Side-chain swaps in a minibinder against GMP synthase

A binder at this site had to cover exposed aromatic and aliphatic side chains while accommodating the amide and charged groups beside them. Burying hydrocarbon is generally favorable, but a polar group stripped of water needs a new partner. The target was the ATP-PPase domain of glutamine-hydrolyzing GMP synthase from Mesoplasma florum, and the binder was a 90-residue helical protein. All structures and binding effects described here were computed, and none is an experimental finding.

Target sequence: WNLDDFIDQQIKEIKETVKDKQVILGLSGGVDSSVAAAIIGKAIGKQLTCIFVDTGLLRKNETIEVMKAYETNFDINIKLVEASDLFFSELKGIKEPEAKRKIIGKCFIDVFTDAARQHKDADFLAQGTIYPDVIESSSHGASSKTIKSHHNVGGLPEDLKFRLIEPLRNLFKDEVRQVGFKLGLPEEMINR

Starting binder: GLKKILRELVRKVKAGELDEAAKERYSGELSKHWEAFHQFVLELGGKSPDLHEFLVRVAHFESRQEFLAEFFKLLERSEDARRVFWEAAQ

Co-folded model of the target and the binder:
């Protein structure tokens, strides 16, 4: 596996697929979505709009630092969506960790979906899906390739018709971190 | 290609001949065919409880090296997994 060849190949494929169109990406503050944003941003610049959902679950200074890191390191559009009131209201009284995780996931998807409707000019949805994610979704359902494809798109309403871009889907986490380092991501974002 | 590599690997495992040099060689060969190998493993996941359990654990692996090391352990420990891969690689 050659890191430089991988990055060059993904940049080329993204340019050929996207051309002059628009891409949206949900930022979670995690390394996977950040590295995906870095690759896509390197390929298409301001044609990428990243939607960063402020859940209120990060420390306040961490939100500011993450926004600055994205704006400083990448030539991309970032939109902050303040959603802390929603997350806190939906998590109120919930103590069981798995129940919290499911509520956080649902709230993120709901907020991202609403924001995505404001970008109806976008043709592509990008995701930071990595290889373990692909396997995990397959192990929870049927092992068909068709079913995995539908699971990735079926999380959005049918009125949102995006083509999917997953530049990291064949990578493991250590490889994602290597790509992030090569692309100049701050070390604290890579090691999260 | 990939089916021949898998047949040779299963033979080595059954003979107790999967030493560290062999693991390094097969890691290299499987990595050359990674997308096809990954797809092959996924399609066989429903045919063996041991293979299914291995795939469930993949969510916790951080590296390709960890995946391959655990895959070799699966073949060493599970006659059922060996049988499934042997039959599919014919």
């Amino acid at each position: 596996w050659n890191l430089d060849d991988f990055i060059d190949q993904q940049i080329k494929e993204i340019k050929e697929t996207v051309k002059d169109k628009q891409v949206i990406l949900g930022l979670s503050g995690g390394v996977d979505s950040s590295v995906a944003a870095a690759i896509i941003g390197k390929a298409i610049g301001k044609q990428l709009t990243c939607i960063f959902v402020d859940t209120g679950l990060l420390r306040k200074n961490e939100t500011i630092e993450v926004m600055k890191a994205y704006e400083t390191n990448f030539d991309i559009n970032i939109k902050l969506v303040e959603a802390s009131d929603l997350f806190f209201s939906e998590l109120k009284g919930i103590k069981e960790p798995e129940a919290k995780r499911k509520i956080i996931g649902k709230c993120f998807i709901d907020v991202f979906t609403d924001a995505a409707r404001q970008h109806k000019d976008a043709d592509f949805l990008a995701q930071g899906t990595i290889y373990p994610d692909v396997i995990e979704s397959s192990s929870h359902g049927a092992s068909s390739k068709t079913i995995k494809s539908h699971h990735n798109v079926g999380g959005l309403p049918e009125d949102l018709k995006f083509r999917l871009i997953e530049p990291l889907r064949n990578l493991f986490k250590d490889e994602v971190r290597q790509v992030g380092f090569k692309l100049g991501l701050p070390e604290e974002m890579i090691n999260r | 290609g990939l089916k021949k590599i898998l047949r040779e690997l299963v033979r080595k495992v059954k003979a107790g001949e999967l030493d560290e040099a062999a693991k390094e060689r097969y890691s290299g060969e499987l990595s050359k065919h990674w997308e096809a190998f990954h797809q092959f493993v996924l399609e066989l996941g429903g045919k063996s409880p041991d293979l299914h359990e291995f795939l469930v654990r993949v969510a916790h692996f951080e590296s390709r090296q960890e995946f391959l090391a655990e895959f070799f352990k699966l073949l060493e420990r599970s006659e059922d997994a060996r049988r499934v891969f042997w039959e599919a690689a014919q």

Residues numbered above 90 belong to the target, and lower numbers belong to the binder unless marked otherwise. At the start, binder helices 2, 3 and 4 lay over Tyr131, Ile135 and Phe172, while the backbone of Glu62, in a loop, hydrogen-bonded to those of Lys173 and Asp174. Each step began from the best design so far.

Step 1. In helix 3, valine 56 was changed to glutamine and valine 58 to alanine. Val56 had no steady target contact, while Val58 rested against Tyr131 and Ile135. Against the starting design, the predicted advantage went slightly to the variant, and both swaps were kept. Ala58 touched only Ile135, which Ala59 now reached too. A smaller residue may have let the helix settle differently, though neither swap was tested alone.

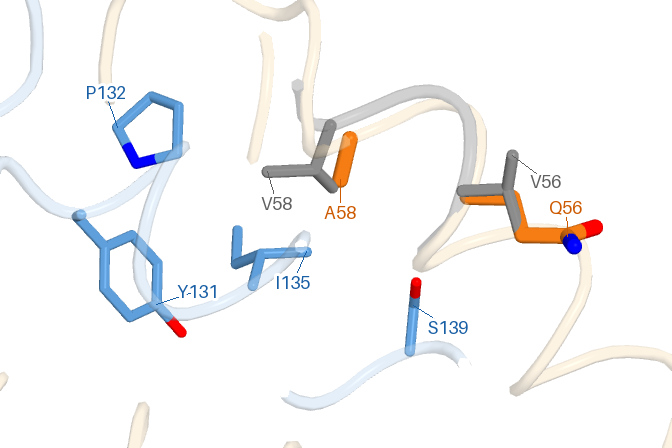
Valine 58 to alanine and valine 56 to glutamine near Tyr131 and Ile135, with old side chains gray, new ones orange and target residues blue. In every panel, a dashed line is a polar contact in that particular model; a bond that most other predictions lack is treated as absent in the text.

Step 2. Glutamate 35 in helix 2, hydrogen-bonded to Asn170, went to phenylalanine, and alanine 58, against Ile135, returned to valine. These swaps left modelled binding about as it was and were not kept. Phe35 lay against Asn170 and the target's Phe6, and Val58 touched Ile135. New packing may have offset the lost glutamate hydrogen bond.

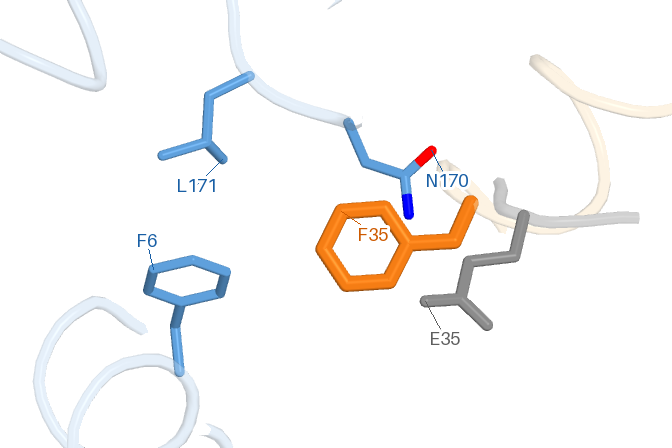
Glutamate 35 to phenylalanine, with the target's Phe6, Asn170 and Leu171.

Step 3. Glycine 45, without a steady partner, went to asparagine, and phenylalanine 67 in helix 4, which touched Tyr131, Ile135 and Phe172, to alanine. The pair was predicted to make an inferior binder and was dropped. Asn45 only grazed Ser139, Ala67 retained just Phe172, and Leu42 and Leu55 lost Ile135. Removing the ring probably hollowed out the hydrophobic interface, although its effect was not isolated.

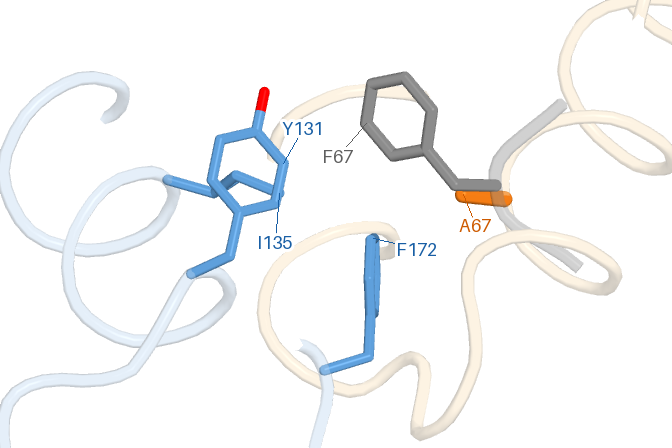
Phenylalanine 67 to alanine, with Tyr131, Ile135 and Phe172.

Step 4. The swaps were glutamate 35 to arginine, histidine 38 to isoleucine and serine 63 to leucine. Glu35 and His38 hydrogen-bonded to Asn170, His38 also touched Tyr131, and Ser63 in the loop brushed Phe172 and Asp174. In simulations, the variant bound far less favorably than the best design so far, and it was dropped. It could not be placed reliably on the target, so contacts could not identify the cause.

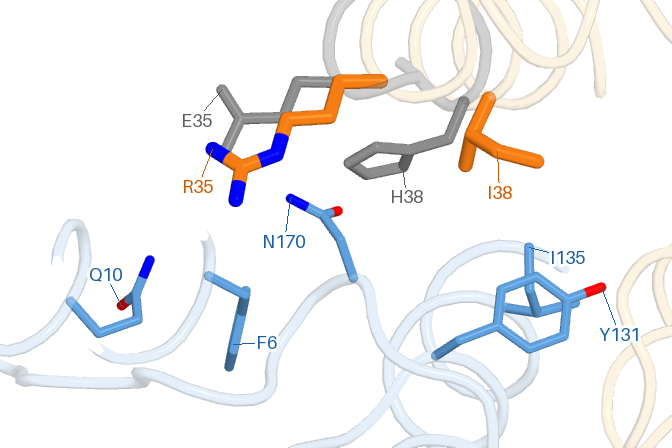
Histidine 38 to isoleucine and glutamate 35 to arginine, with Tyr131, Ile135 and Asn170.

Step 5. Serine 63, at the edge of Phe172 and Asp174, went to methionine, and arginine 64 to valine. Arg64 had rested on Phe172 and formed a salt bridge with Glu175. The model indicated greatly impaired binding, and neither swap was kept. No dependable bound arrangement emerged. Like step 4, this put a larger hydrophobic residue at position 63, suggesting that the loop preferred serine, though valine may also have contributed.

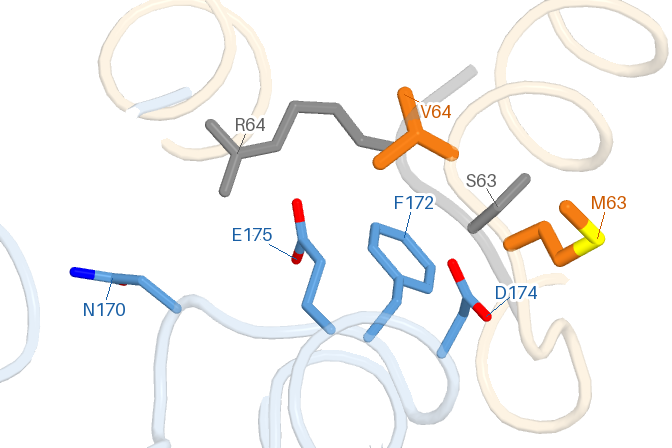
Arginine 64 to valine and serine 63 to methionine, with Phe172, Asp174 and Glu175.

Step 6. Glutamate 29, in helix 2 and without lasting target contact, was changed to leucine. The predicted binding advantage stayed narrowly with the best design so far, so glutamate remained. Leu29 found no partner either, and Ala59 lost Ile135. Any effect was presumably indirect.

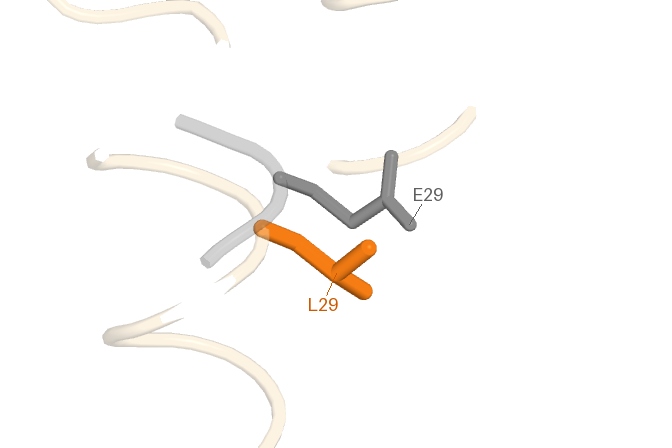
Glutamate 29 to leucine, with no target residue near enough to draw.

Step 7. Alanine 59, lying against Ile135 and Glu136, was changed to lysine. This swap slightly strengthened predicted binding and was carried forward. Lys59 touched the same two residues without forming a salt bridge. Its longer chain may have packed better, or its charge may have suited the nearby glutamate.

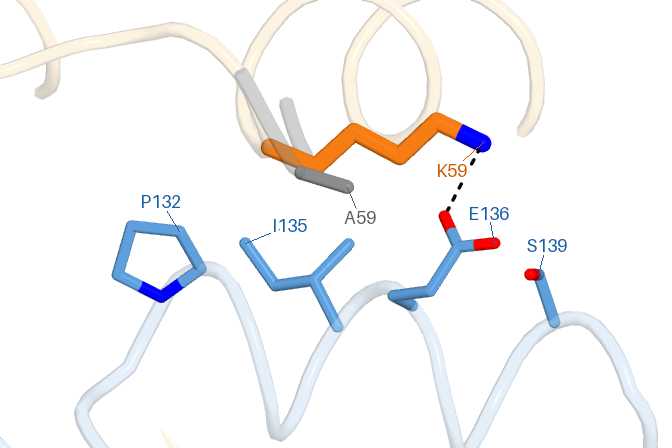
Alanine 59 to lysine, with Ile135 and Glu136.

Step 8. Leucine 42, on Tyr131 and Ile135, went to tyrosine, and alanine 58, lightly touching Pro132, Ile135 and Phe172, to phenylalanine. By prediction, this made the binder far inferior, and both swaps were discarded. The complex had no trustworthy geometry. Two added rings may have overfilled the interface, but neither could be blamed separately.

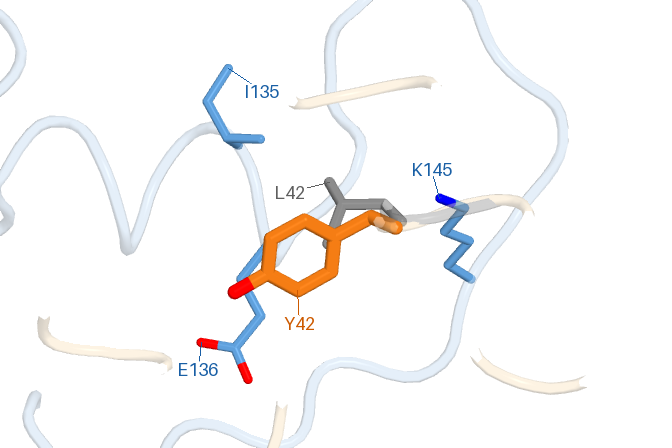
Leucine 42 to tyrosine, with the old binder laid onto the new pose, beside Ile135, Glu136 and Lys145.

Step 9. In helix 2, tryptophan 34 went to arginine, glutamate 35 to alanine and phenylalanine 40 to methionine. Trp34 had touched Phe172 and hydrogen-bonded to the Asn170 backbone. Glu35 lay against Asn170, near the like charge of the target's Glu13, and Phe40 had no steady contact. In simulations, the variant bound far more favorably, and all three swaps were kept. Arg34 preserved the backbone bond, lay along Asn170 and formed a salt bridge with Glu175. Ala35 only grazed Asn170, and Met40 stayed out of contact. His38 gained a hydrogen bond to Asn170, and Ser63 settled against Asp174. Adding an attraction while removing a repulsion plausibly suited this acidic region.

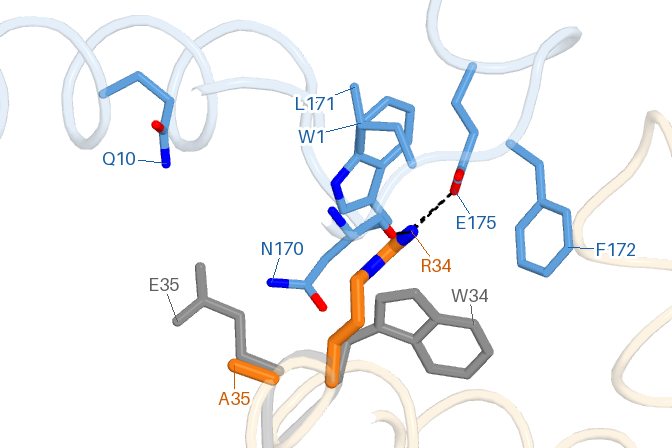
Tryptophan 34 to arginine and glutamate 35 to alanine, with Asn170, Phe172 and Glu175.

Step 10. The swaps were arginine 34 to tryptophan, histidine 38 to leucine and glutamine 39 to lysine. Arg34 had engaged Asn170 and Glu175, His38 touched Tyr131 and Asn170, and Gln39 brushed Ser143 and Arg169. The model returned essentially unaltered binding, and nothing was adopted. Trp34 kept the bond to the Asn170 backbone, Leu38 packed against both of histidine's partners, and Lys39 had none. Leucine packing, or a new salt bridge from Lys59 to Glu136, may have compensated for the lost polar contacts.

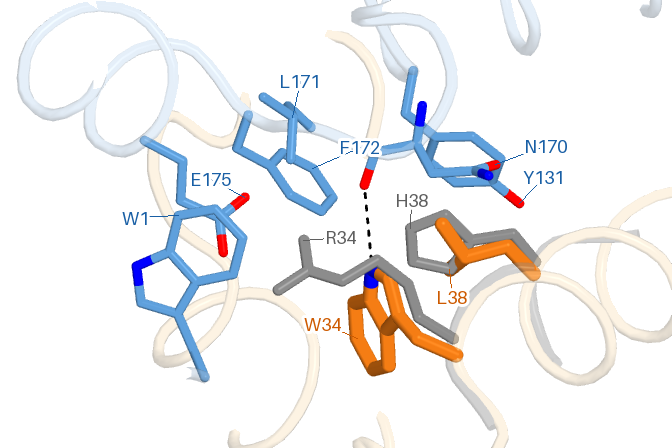
Histidine 38 to leucine and arginine 34 to tryptophan, with Tyr131, Asn170 and Glu175.

Step 11. Arginine 64, which touched Phe172 and paired with Glu175, was changed to phenylalanine. The computed comparison with the best design so far was a tie, and arginine stayed. Phe64 kept only the Phe172 contact, suggesting that covering this ring mattered more here than the salt bridge.

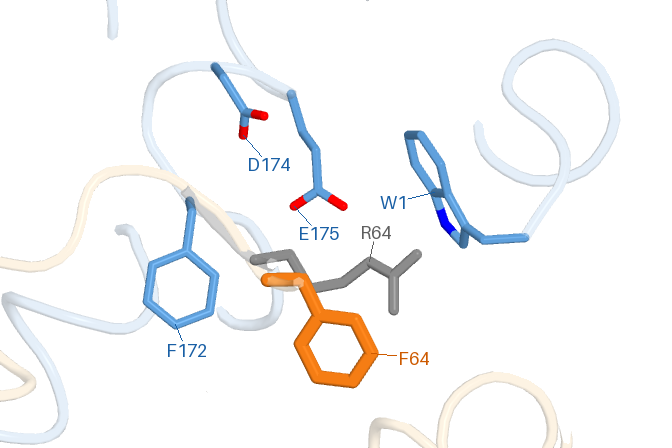
Arginine 64 to phenylalanine, with Phe172, Asp174 and Glu175.

Step 12. Histidine 38, on Tyr131 and Asn170, went to leucine; leucine 42, on Tyr131 and Ile135, to valine; and glutamate 76, without a steady partner, to glutamine. Together they left predicted binding much the same and were set aside. Leu38 lost the Asn170 hydrogen bond but kept the packing, Val42 added Val134, and Gln76 remained out of contact. Preserved hydrophobic coverage probably sufficed.

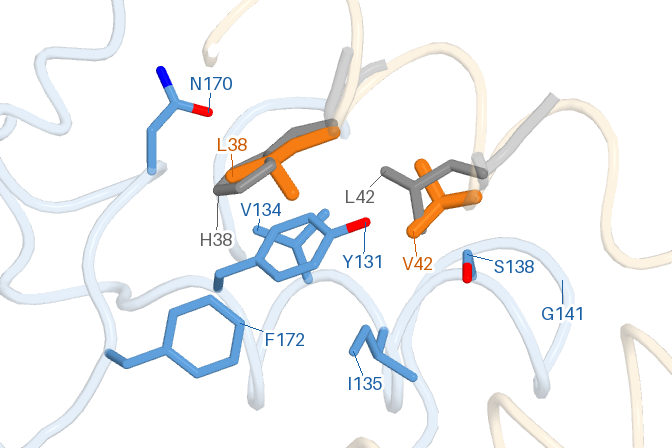
Leucine 42 to valine and histidine 38 to leucine, with Tyr131, Val134, Ile135 and Asn170.

Step 13. Alanine 35, grazing Asn170, went to glutamine; histidine 38, on Tyr131 and Asn170, to arginine; and phenylalanine 67, on Tyr131 and Phe172, to tryptophan. The variant was expected to be an inferior binder and was dropped. Gln35 and Trp67 kept their predecessors' partners. Arg38 bonded to Glu175 and the Asn170 backbone, while Arg34 lost Asn170. The two arginines may have competed, although the larger ring at position 67 could also have cost something.

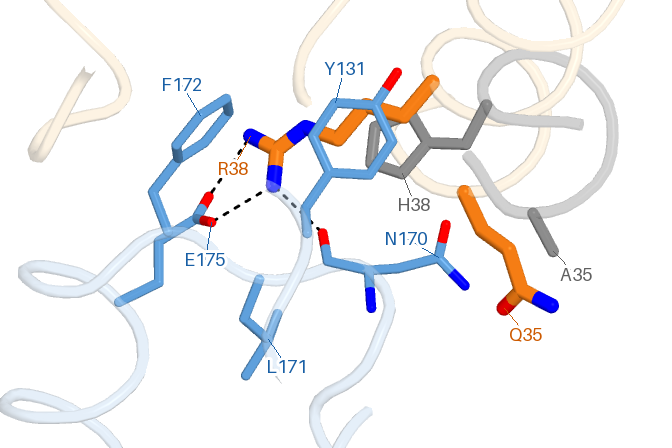
Histidine 38 to arginine and alanine 35 to glutamine, with Tyr131, Asn170 and Glu175.

Step 14. Arginine 34, bonded to Asn170 and Glu175, went to tryptophan, and histidine 38, on Tyr131 and Asn170, to leucine. In simulations, the variant bound about as favorably as the best design so far, which was retained. Both new residues touched Asn170, and Leu42 shifted from Tyr131 toward Ser138 and His140. The tie in step 10 evidently had not required Lys39.

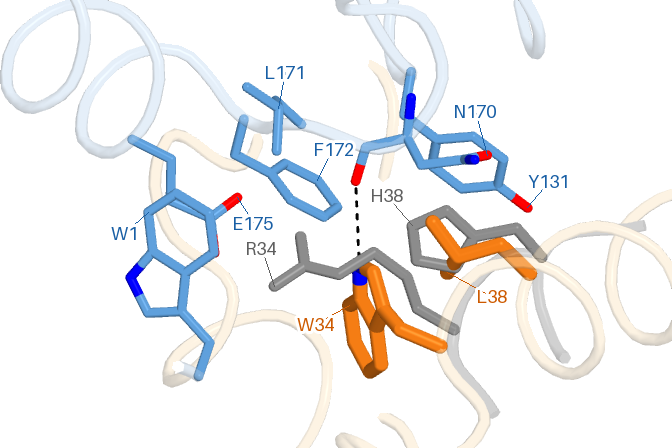
Histidine 38 to leucine and arginine 34 to tryptophan, with Tyr131, Asn170 and Phe172.

Step 15. Tyrosine 26 went to phenylalanine, alanine 36 to glutamate and histidine 38 to leucine. Only His38 had steady partners, Tyr131 and Asn170. The model showed practically unchanged binding, and the swaps were not kept. Phe26 and Glu36 made no lasting contact, while salt bridges joined Glu43 to Lys148 and Lys59 to Glu136. Leu38 again preserved the packing, so histidine's side-chain hydrogen bond appeared replaceable.

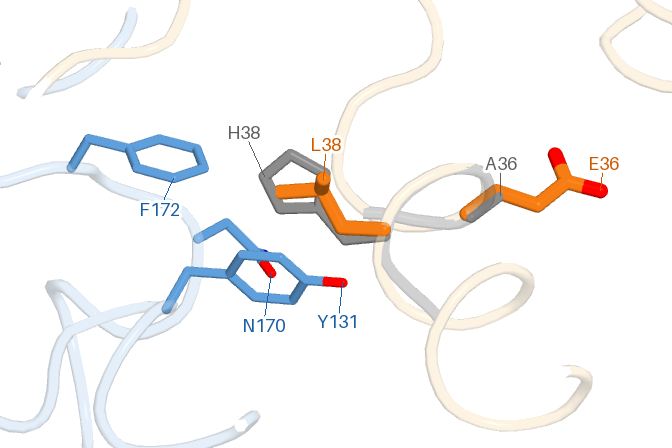
Histidine 38 to leucine and alanine 36 to glutamate, with Tyr131, Asn170 and Phe172.

Step 16. Leucine 42, against Tyr131 and Ile135, went to histidine, and lysine 59, against Ile135 and Glu136, to methionine. Predicted binding tied with the best design so far, which stood. Met59 kept both partners, consistent with chain length mattering more than charge. His42 touched only Ser138, Arg34 lost its hydrogen bond and salt bridge, and Glu62 paired with Arg177. The contacts did not readily explain the tie.

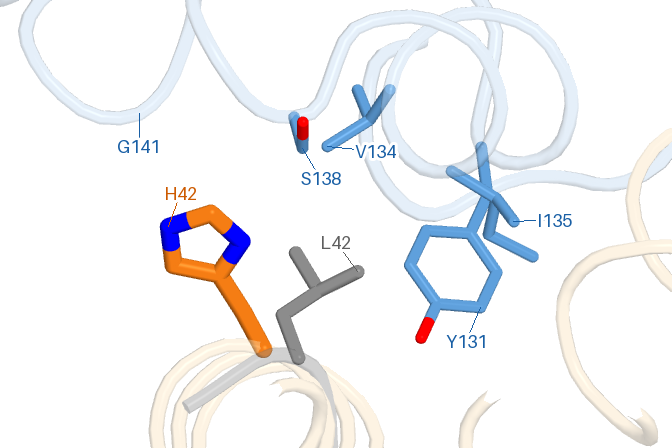
Leucine 42 to histidine, with Tyr131, Ile135 and Ser138.

Step 17. Glycine 46, with no steady contact, went to asparagine, and arginine 64, on Phe172 and Glu175, to tyrosine. The pair left computed binding about where it was and was not adopted. Asn46 reached His140 and Gly141, and Tyr64 touched both of arginine's partners without the salt bridge. An aromatic ring again seemed an adequate substitute.

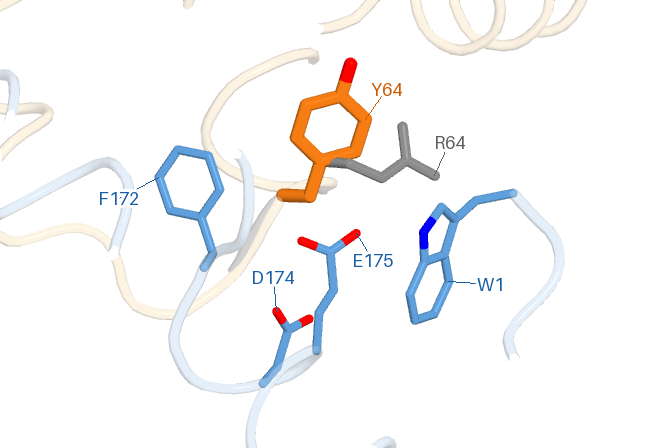
Arginine 64 to tyrosine, with Phe172, Asp174 and Glu175.

Step 18. Arginine 34, bonded to the Asn170 backbone and Glu175, was changed to tryptophan alone. This was predicted to make the binder far inferior, so arginine stayed. Trp34 kept the backbone bond and touched Phe172, but the salt bridge vanished and His38 lost Asn170. Since tryptophan had been tolerated beside Leu38, the missing charge was probably not the whole cause. Positions 34 and 38, one helical turn apart, appeared to act as a pair.

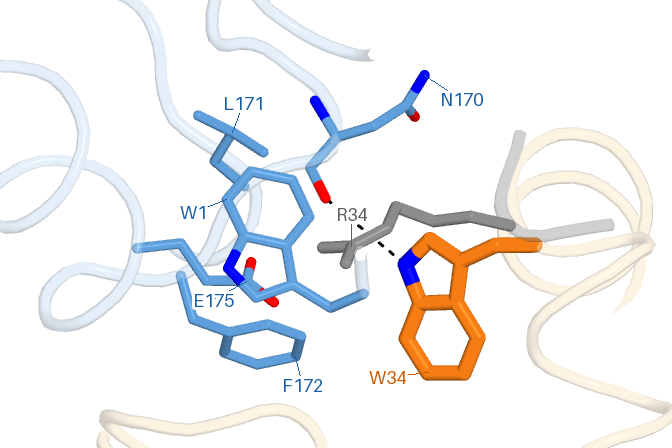
Arginine 34 to tryptophan, with Asn170, Phe172 and Glu175.

The best design overall came from step 9 and was predicted to bind far better than the start. It carried Arg34, Ala35, Met40, Gln56, Ala58 and Lys59.

Final binder: GLKKILRELVRKVKAGELDEAAKERYSGELSKHRAAFHQMVLELGGKSPDLHEFLQRAKHFESRQEFLAEFFKLLERSEDARRVFWEAAQ

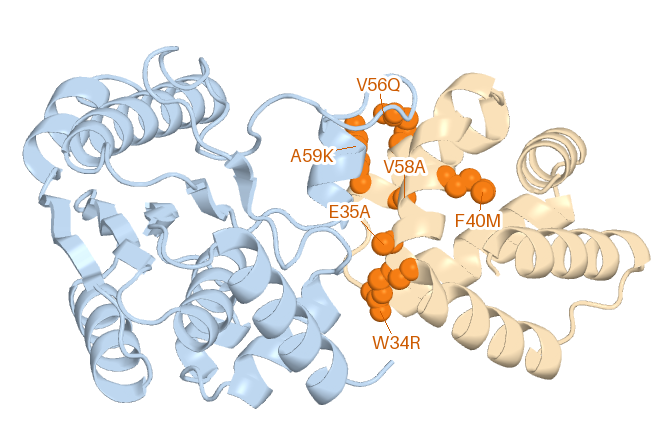
The final complex, with the target pale blue, the binder pale orange and side chains that differ from the start as orange spheres.

The predictions favored a close-fitting cover over the target's Tyr131, Ile135 and Phe172, supplied by binder residues Leu42, Leu55 and Phe67. A long side chain suited position 59, and arginine or an aromatic ring suited position 64. At the polar edge, they favored Arg34 reaching Asn170 and Glu175, with His38 alongside and a small, neutral residue at position 35. Leucine at position 38 served about equally, beside either arginine or tryptophan at position 34. In the loop, the Glu62 backbone held Lys173 and Asp174, with a small serine next to it.

The clearest combination to avoid was Trp34 with His38. The predictions also disfavored larger hydrophobic residues at position 63, rings at both 42 and 58, alanine at 67 and a second arginine at 38, although each of these warnings came from variants carrying several swaps.